# Side-chain replacements in a nanobody against a Rosa RNase H-like protein

The target is a putative ribonuclease H-like domain-containing protein from Rosa.

Target sequence: MGIWSIWKNKNSMLWDNTSRPAADLFLSAMTWLDEFKKAQASSEINRSQGIERWQPAQGSLVKINVDGAFLPSLNHGGLGGIVQDSNGQFMGALDHSVPHISSAKQAELLAIRVGLDLLQQLHLDRAIVETDCLTVVQDIAYKNAALTEFGSIIDDILMLLRSMPEVQIKYAPWSCNKVAHRLASIGSESHKNETWLTHSPSCIADVLLYDCNLLNH

Starting nanobody, numbered sequentially along the chain: QVQLVESGGGLVQAGGSLKVSCAASGRTFIELSMAWFRQAPGKEREFVSGINPYGDTRYADSVKGRFTISRDNTKNTVSLQMDSLKPEDTAVYYCAAVDALSGAPSSEDFYEYWGQGTQVTVSS

Here is the predicted structure of the unmutated complex.
């Protein structure tokens, strides 16, 4: 019933962007209980420790959070991306499996690139891209970026940014990037590419609820 | 925290030239995306020009070909050279910055740090 059932429901959602009735009922019950427990525990822990939390972009801007996961023993990774509007509401997401990668940095750069591609698919031309990898933001910023191991990925990102002049890339702490982390983790193990354009996947419902609850307080 | 200080504003005759500069302090300048905005009396603030950390530049259509933005990473300054000035260029010119990579966006919503502004007046 556990993780395997969630994975099967995610595959159903990929092909028709809807969940199957039986899997939806199970995931809804699991998700409700998990959401309650996580929202309670995370709120108490974060408040007592002063940890930063996800916040929407200001104004009418859209925010996309991206993350890359890397499994060094397998040379395999996952990419996660989640798009939320200025009220924290779902607008789109992805999880992708990435074979034949060599480092966590490569996964993070690929996650930024695929996140920009998702913005294009959603026709969102005014957005903030957040990554929790400060070194990739710095590598993209410096004029010597072409001297890095992953210069071709950085060149692709810069080309995409030039084509989307109302988009920017920023660093955000890990604690502000939890939805993307979960999606990247799922992608690293799924061996499939999934994209959601209308309904949020149930595997992130608890973290989305947590983000929205903070906004209402 | 970033502080931005503009300089170089003043009065100039139509057809003349003027250079405004913006000094940035606080955060690492090389990581900042920078822009100039302007606000004429009774009008909304509008984008003039922007420059990202990689050196890519953007210009509003109304100033393209007449204005040139540049940055000097050794002096931590961004400058706007304004040539062939017209009376409609009269405005308060604001320097803006954000600690992010961008394509030099034209929306002020992207910029977190703002200078106090410098007055540019073009007389006919």
């Amino acid at each position: 019933m556990g993780i395997w059932s969630i994975w099967k429901n995610k595959n159903s959602m990929l092909w028709d962007n809807t969940s199957r009735p039986a899997a939806d009922l199970f995931l809804s019950a699991m998700t409700w209980l998990d959401e309650f427990k996580k929202a309670q525990a995370s709120s108490e822990i974060n408040r007592s420790q002063g940890i930063e939390r996800w916040q929407p972009a200001q104004g009418s801007l859209v925010k996309i959070n991206v993350d890359g996961a890397f499994l060094p023993s397998l040379n395999h990774g996952g990419l996660g991306g989640i798009v939320q509007d200025s009220n924290g509401q779902f607008m789109g997401a992805l999880d992708h499996s990435v074979p034949h990668i060599s480092s966590a940095k490569q996964a993070e750069l690929l996650a930024i690139r695929v996140g920009l591609d998702l913005l294009q698919q959603l026709h969102l031309d005014r957005a903030i891209v957040e990554t929790d990898c400060l070194t990739v933001v710095q590598d993209i910023a410096y004029k010597n970026a072409a001297l890095t191991e992953f210069g071709s990925i950085i060149d692709d990102i810069l080309m995409l940014l030039r084509s989307m002049p109302e988009v920017q890339i920023k660093y955000a702490p890990w604690s502000c990037n939890k939805v993307a982390h979960r999606l990247a983790s799922i992608g690293s193990e799924s061996h499939k590419n999934e994209t959601w354009l209308t309904h949020s996947p149930s595997c992130i419902a608890d973290v989305l609820l947590y983000d929205c609850n903070l906004l209402n307080h | 925290q970033v502080q931005l200080v503009e300089s170089g504003g003043g009065l100039v005759q139509a057809g003349g030239s003027l250079k405004v500069s913006c000094a940035a302090s606080g955060r690492t300048f090389i990581e900042l995306s920078m822009a100039w905005f302007r606000q004429a009396p009774g009008k909304e603030r509008e984008f003039v020009s922007g420059i990202n950390p990689y050196g890519d530049t953007r210009y509003a259509d109304s100033v393209k070909g007449r204005f040139t933005i540049s940055r000097d990473n050794t002096k931590n300054t961004v400058s706007l050279q304004m040539d062939s000035l017209k009376p409609e260029d009269t405005a308060v010119y604001y320097c803006a910055a954000v600690d992010a990579l961008s394509g030099a966006p034209s929306s002020e919503d992207f910029y977190e740090y703002w200078g106090q502004g410098t007055q540019v007046t073009v007389s006919s």

All structures and binding outcomes here are computed predictions, not measurements.

## Ser106→Arg

In the nanobody's CDR3, Ser106 hydrogen-bonds to target Glu166 through both backbone and side chain. The predicted effect of Ser106→Arg on binding, judged against the starting design, is a large reduction. The mutant has no reliable placement on the target. Arginine could complement the glutamate's charge, but may be too bulky here. The starting design remains the current lead.

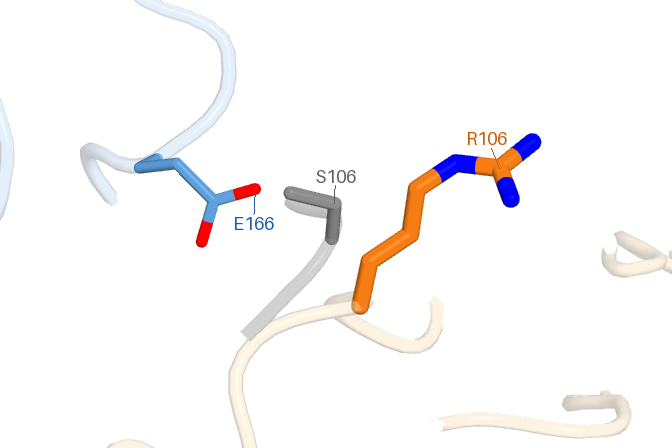
Ser106→Arg beside target Glu166, with the old side chain gray, the new one orange and the target blue. These views use one predicted model apiece and draw its polar contacts as dashes; the discussion ignores those that don't recur across predictions.

## Arg58→Phe

Arg58, in CDR2, rests against target Pro165. For the complex, Arg58→Phe is predicted to be an affinity-reducing change, and it is dropped. No clear binding mode emerges, so it is only a guess that a rigid aromatic ring suits this spot less than a polar side chain.

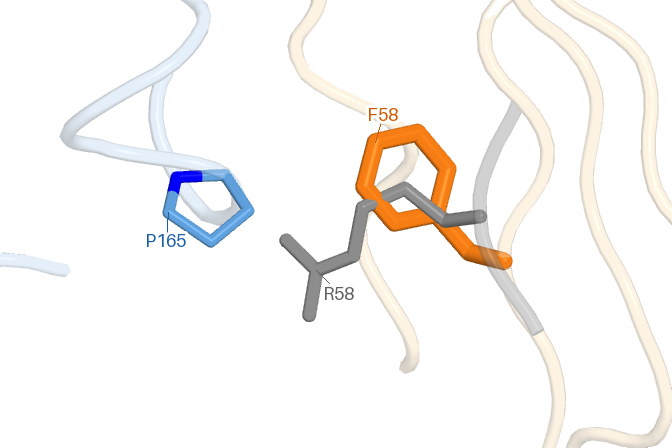
Arg58→Phe with target Pro165.

## Phe110→Trp

Phe110, in CDR3, lies against target Leu61, Glu166 and Gln168, and its backbone hydrogen-bonds to that glutamine. Per the model, Phe110→Trp probably lowers affinity sharply. The mutant's position is uncertain, perhaps because the larger indole cannot fit where the phenyl ring sits. Phenylalanine stays.

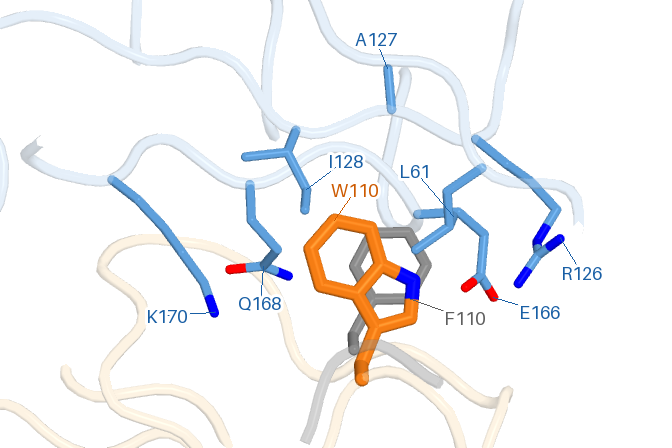
Phe110→Trp among target residues including Leu61, Glu166 and Gln168.

## Arg58→Lys

This replacement keeps the positive charge of the CDR2 arginine that touches target Pro165. Following Arg58→Lys, the modelled complex is far more stable, and the mutant becomes the current lead.

Lys58 makes no lasting contact, but the nanobody shifts. Its Tyr54 leaves target Leu158 and meets Tyr142, while its Leu101 reaches target Gln168 and Lys170. In CDR1, Ile30 loses target Tyr142 and Glu31 loses its hydrogen bond to target Gln138. The gain may come from this repositioning, though the contacts do not clearly explain it.

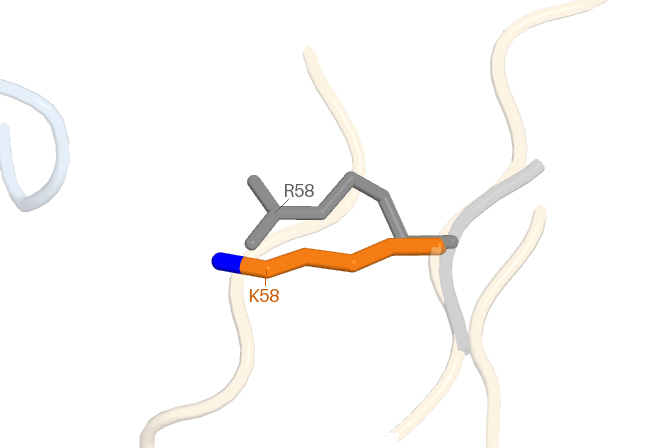
Arg58→Lys, with the old binder laid onto the new pose and no target residue near enough to draw.

## Ser107→Gly

Ser107, in CDR3, hydrogen-bonds to target Arg126. What Ser107→Gly does to predicted binding is strengthen it, so it joins Lys58 in the current lead.

Gly107 only grazes that arginine, and binder Ser102 loses a hydrogen bond to target Gln168. In exchange, the backbones of binder Asp109 and Tyr111 bond to target Gln58, and Asp109 also bonds to target Ser60. Glycine's flexibility plausibly lets CDR3 settle against this target loop.

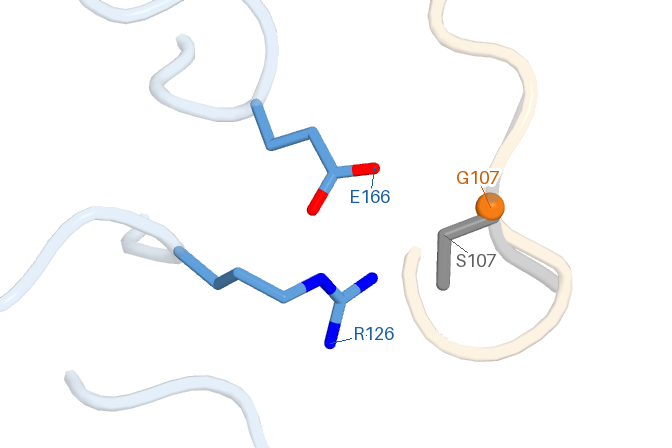
Ser107→Gly with target Arg126 and Glu166.

## Leu101→Phe + Pro105→Ile + Tyr111→Lys

All three sit in CDR3. Leu101 touches target Gln168 and Lys170, Pro105 touches the same glutamine, and the Tyr111 backbone bonds to target Gln58. Judged against the current lead, their computed effect on binding is a large reduction, and none is kept.

The mutant finds no convincing pose. Extra bulk at 101 or the loss of proline's rigidity could disturb the loop, but the three effects cannot be separated.

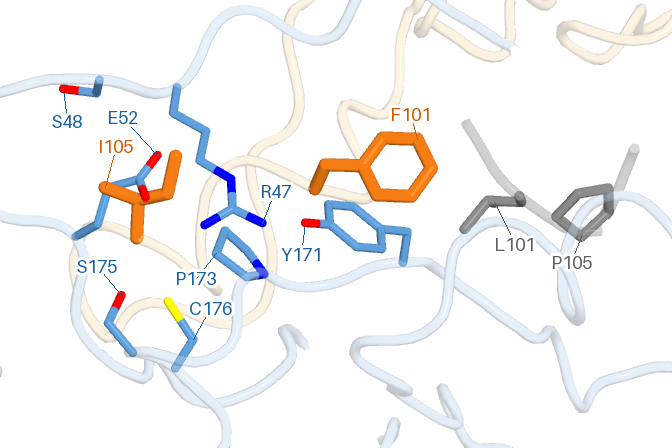
Leu101→Phe + Pro105→Ile laid onto the earlier design's pose, with target residues including Arg47, Tyr171 and Pro173.

## Pro53→Ile + Tyr54→Trp + Phe110→Met

In CDR2, Pro53 has no consistent partner, while Tyr54 lies on target Gln138, Ala141 and Tyr142. In CDR3, Phe110 now touches target Leu61, Ile128, Glu166 and Gln168. This combination is predicted to be affinity-enhancing, and it becomes the current lead.

The nanobody moves again. Ile53 meets target Ala141, and Trp54 hydrogen-bonds to that alanine's backbone while covering the target's helical residues Ile140, Ala141, Leu158 and Leu161. Met110 fits against target Leu61, Glu166, Val167 and Gln168, with a backbone bond to the last. Binder Phe29 gains target Leu134 and Tyr171, plus a backbone bond to Gln138.

Meanwhile, binder Asp56 loses a salt bridge to target Lys143, and binder Leu101 leaves target Gln168 and Lys170. Better burial of the hydrophobic helical surface likely outweighs these losses, although no single replacement can take the credit.

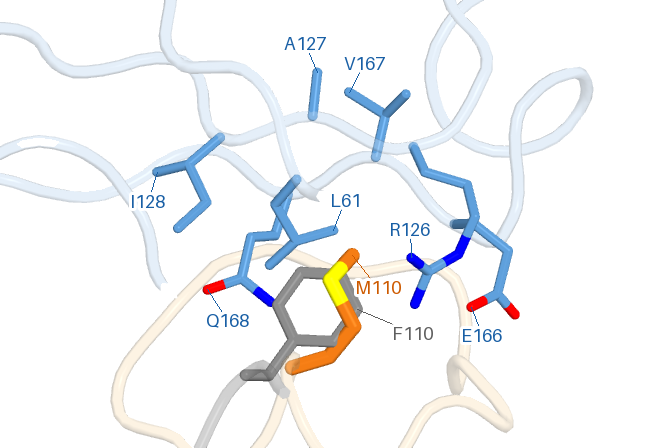
Phe110→Met among target residues including Leu61, Glu166, Val167 and Gln168.

## Trp54→Lys

Trp54 spans target Ile140, Ala141, Leu158 and Leu161 and bonds to the alanine's backbone. According to the model, Trp54→Lys probably lowers affinity a great deal, so tryptophan stays.

Lys54 merely brushes target Ala141 and Tyr142, and binder Ile30 and Glu31 also lose contacts with that helix. A slim, charged side chain seems a poor substitute for a broad ring on this greasy patch.

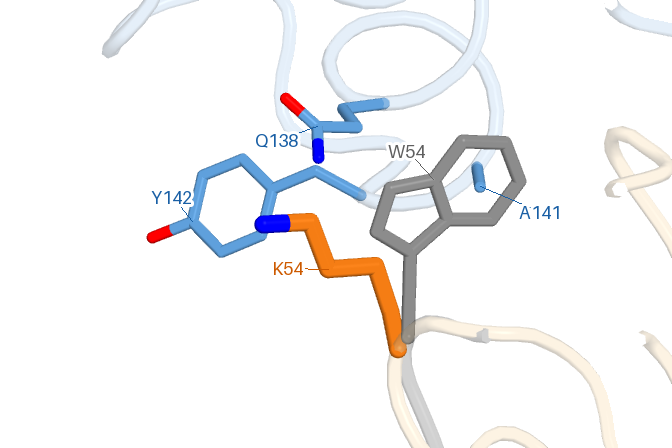
Trp54→Lys with target Gln138, Ala141 and Tyr142, the old binder laid onto the new pose.

## Ile53→Met

Ile53, in CDR2, sits against target Ala141. Following Ile53→Met, the predicted complex is about equally stable, and the current lead is unchanged. Met53 reaches both target Ala141 and Tyr142, but binder Trp54 loses target Leu161, so gain and loss may cancel.

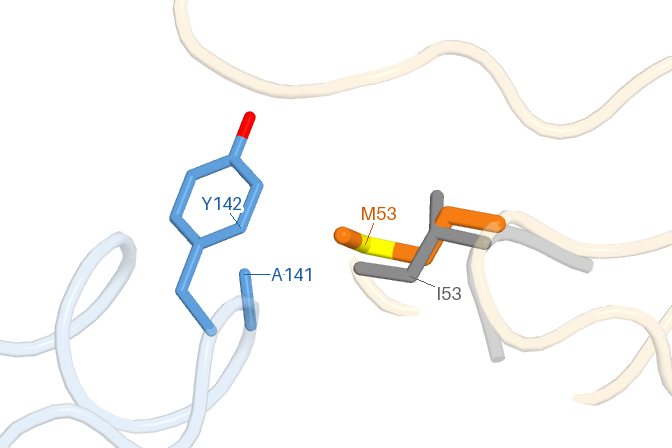
Ile53→Met with target Ala141 and Tyr142.

## Pro105→Lys

Pro105, in CDR3, now leans on target Glu166. What Pro105→Lys does to modelled binding is weaken it severely, and proline is retained. Despite the nearby negative charge, no dependable pose appears. The proline ring may hold the loop in shape, which would also fit the earlier mutant containing Ile105.

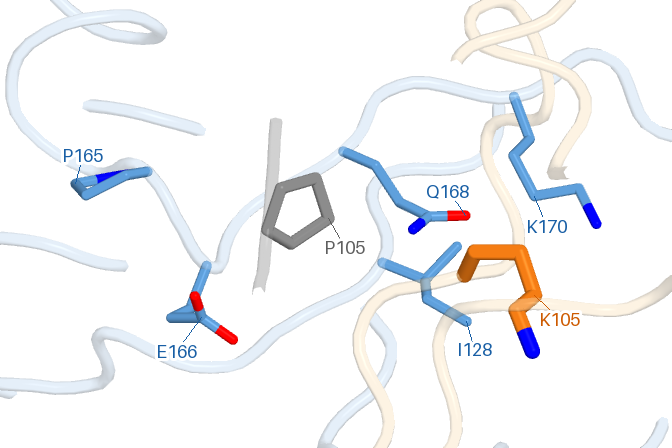
Pro105→Lys laid onto the earlier design's pose, with target residues including Pro165, Glu166 and Gln168.

## Asp56→Asn

Asp56, in CDR2, forms a salt bridge with target Arg162. The predicted effect of Asp56→Asn on binding is roughly neutral, so the current lead stands. Asn56 has no persistent partner, and binder Gly107 loses its backbone bond to target Glu166. The salt bridge apparently adds little, as is common for charge pairs exposed to water.

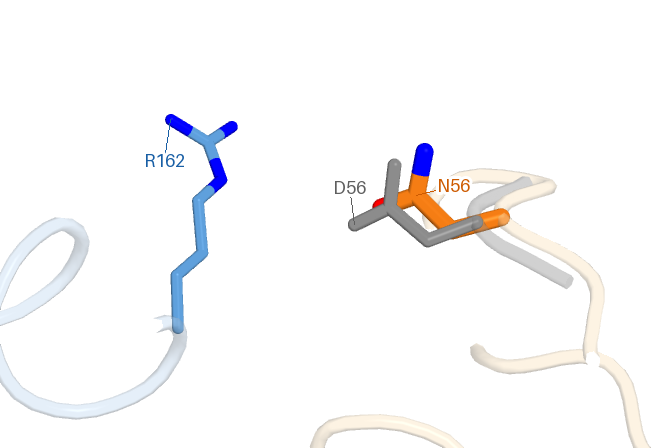
Asp56→Asn with target Arg162.

## Ile30→Leu + Asp56→Tyr + Lys58→Ser

Ile30, in CDR1, touches target Val137, Gln138 and Ala141. In CDR2, Asp56 pairs with target Arg162, and Lys58 now pairs with target Glu166. The combination is computed to be about affinity-neutral and is not adopted.

In a shifted pose, Leu30 keeps target Val137 and Gln138, Tyr56 finds target Trp15, and Ser58 makes no regular contact. Binder Ser106 and Gly107 lose their hydrogen bonds to target Glu166. The new aromatic contact may compensate, or the lost polar links may be worth little.

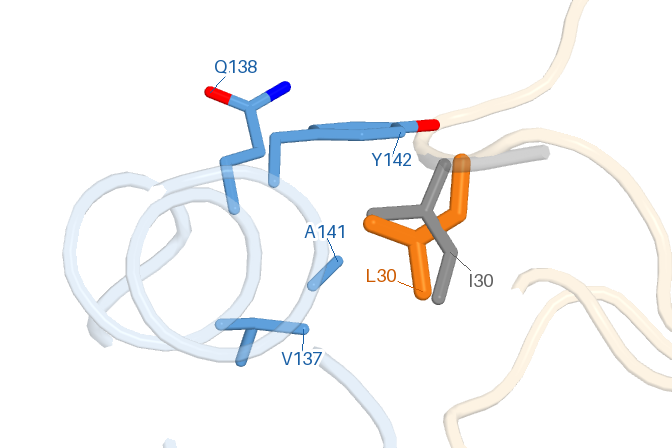
Ile30→Leu with target Val137, Gln138, Ala141 and Tyr142, the old binder laid onto the new pose.

## Leu101→Gly

Leu101, in CDR3, nestles among target Val137, Ile140, Ala141 and Ile169, and bonds backbone to backbone with Ile169 on a strand. Per the model, Leu101→Gly probably causes a steep fall in affinity, so leucine stays.

Gly101 only skims target Leu161, Val167 and Gln168, and binder Phe29 loses its hold. Binder Ile53 and Trp54 pick up target Lys143 and Arg162, respectively. The leucine side chain likely acts as a hydrophobic anchor between helix and strand.

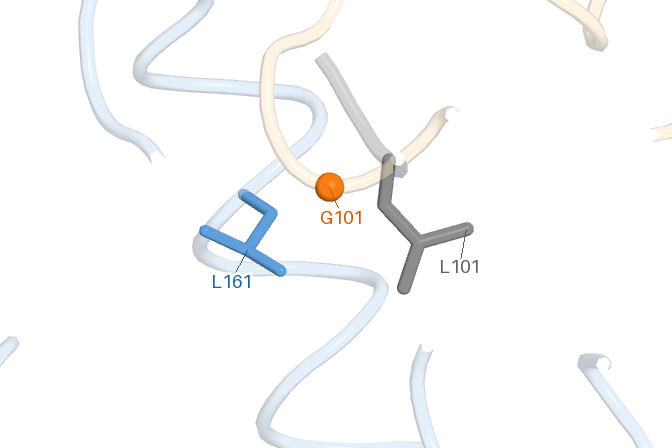
Leu101→Gly with target Leu161, the old binder laid onto the new pose.

## Ser102→Asn + Ser106→Pro + Asp109→Ser

Within CDR3, Ser102 touches target Gln168, Ser106 hydrogen-bonds to target Glu166, and Asp109 contacts target Leu61 while forming a salt bridge with Arg126. Following these replacements, the modelled complex is less stable, and they are dropped.

Asn102 bonds to the backbones of target Leu161, Met164 and Val167. However, Pro106 scarcely reaches target Glu166, Ser109 keeps only target Leu61, and binder Glu31, Trp54 and Gly107 also lose contacts. Proline cannot donate hydrogen bonds and may bend the loop unfavorably, but its effect is not isolated.

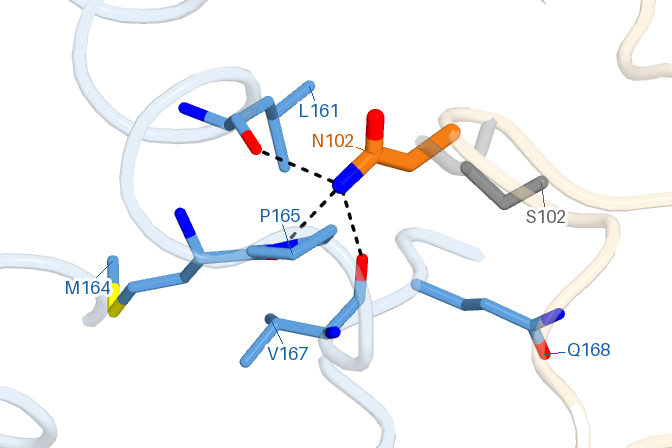
Ser102→Asn with target Leu161, Met164, Pro165, Val167 and Gln168.

## The overall best design and what the target wants

The best design carries Pro53→Ile + Tyr54→Trp + Arg58→Lys + Ser107→Gly + Phe110→Met. It is predicted to bind far better than the start, with a confidently modelled interface.

Final sequence: QVQLVESGGGLVQAGGSLKVSCAASGRTFIELSMAWFRQAPGKEREFVSGINIWGDTKYADSVKGRFTISRDNTKNTVSLQMDSLKPEDTAVYYCAAVDALSGAPSGEDMYEYWGQGTQVTVSS

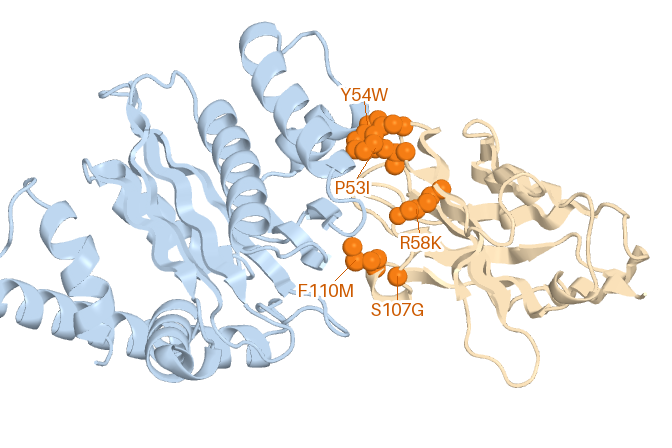
The final complex, with the target pale blue, the binder pale orange and the side chains that differ from the start as orange spheres.

The predictions favor hydrophobic cover for the target's helical surface around Val137, Ile140, Ala141, Leu158 and Leu161. On the binder, that means a broad aromatic at 54 and leucine at 101, supported by nonpolar residues at 29, 30 and 53.

They also favor a CDR3 that follows the target from Glu166 to Lys170, with proline at 105, a small serine at 106, glycine at 107 and a moderately sized hydrophobic residue such as methionine at 110. In CDR2, lysine is preferred over arginine or phenylalanine at 58, while the charge at 56 appears dispensable.

The replacements to avoid, by these predictions, are those that strip hydrophobic bulk from binder positions 54 or 101, put tryptophan at 110, or place long positive side chains at 105 or 106, even with target Glu166 close by.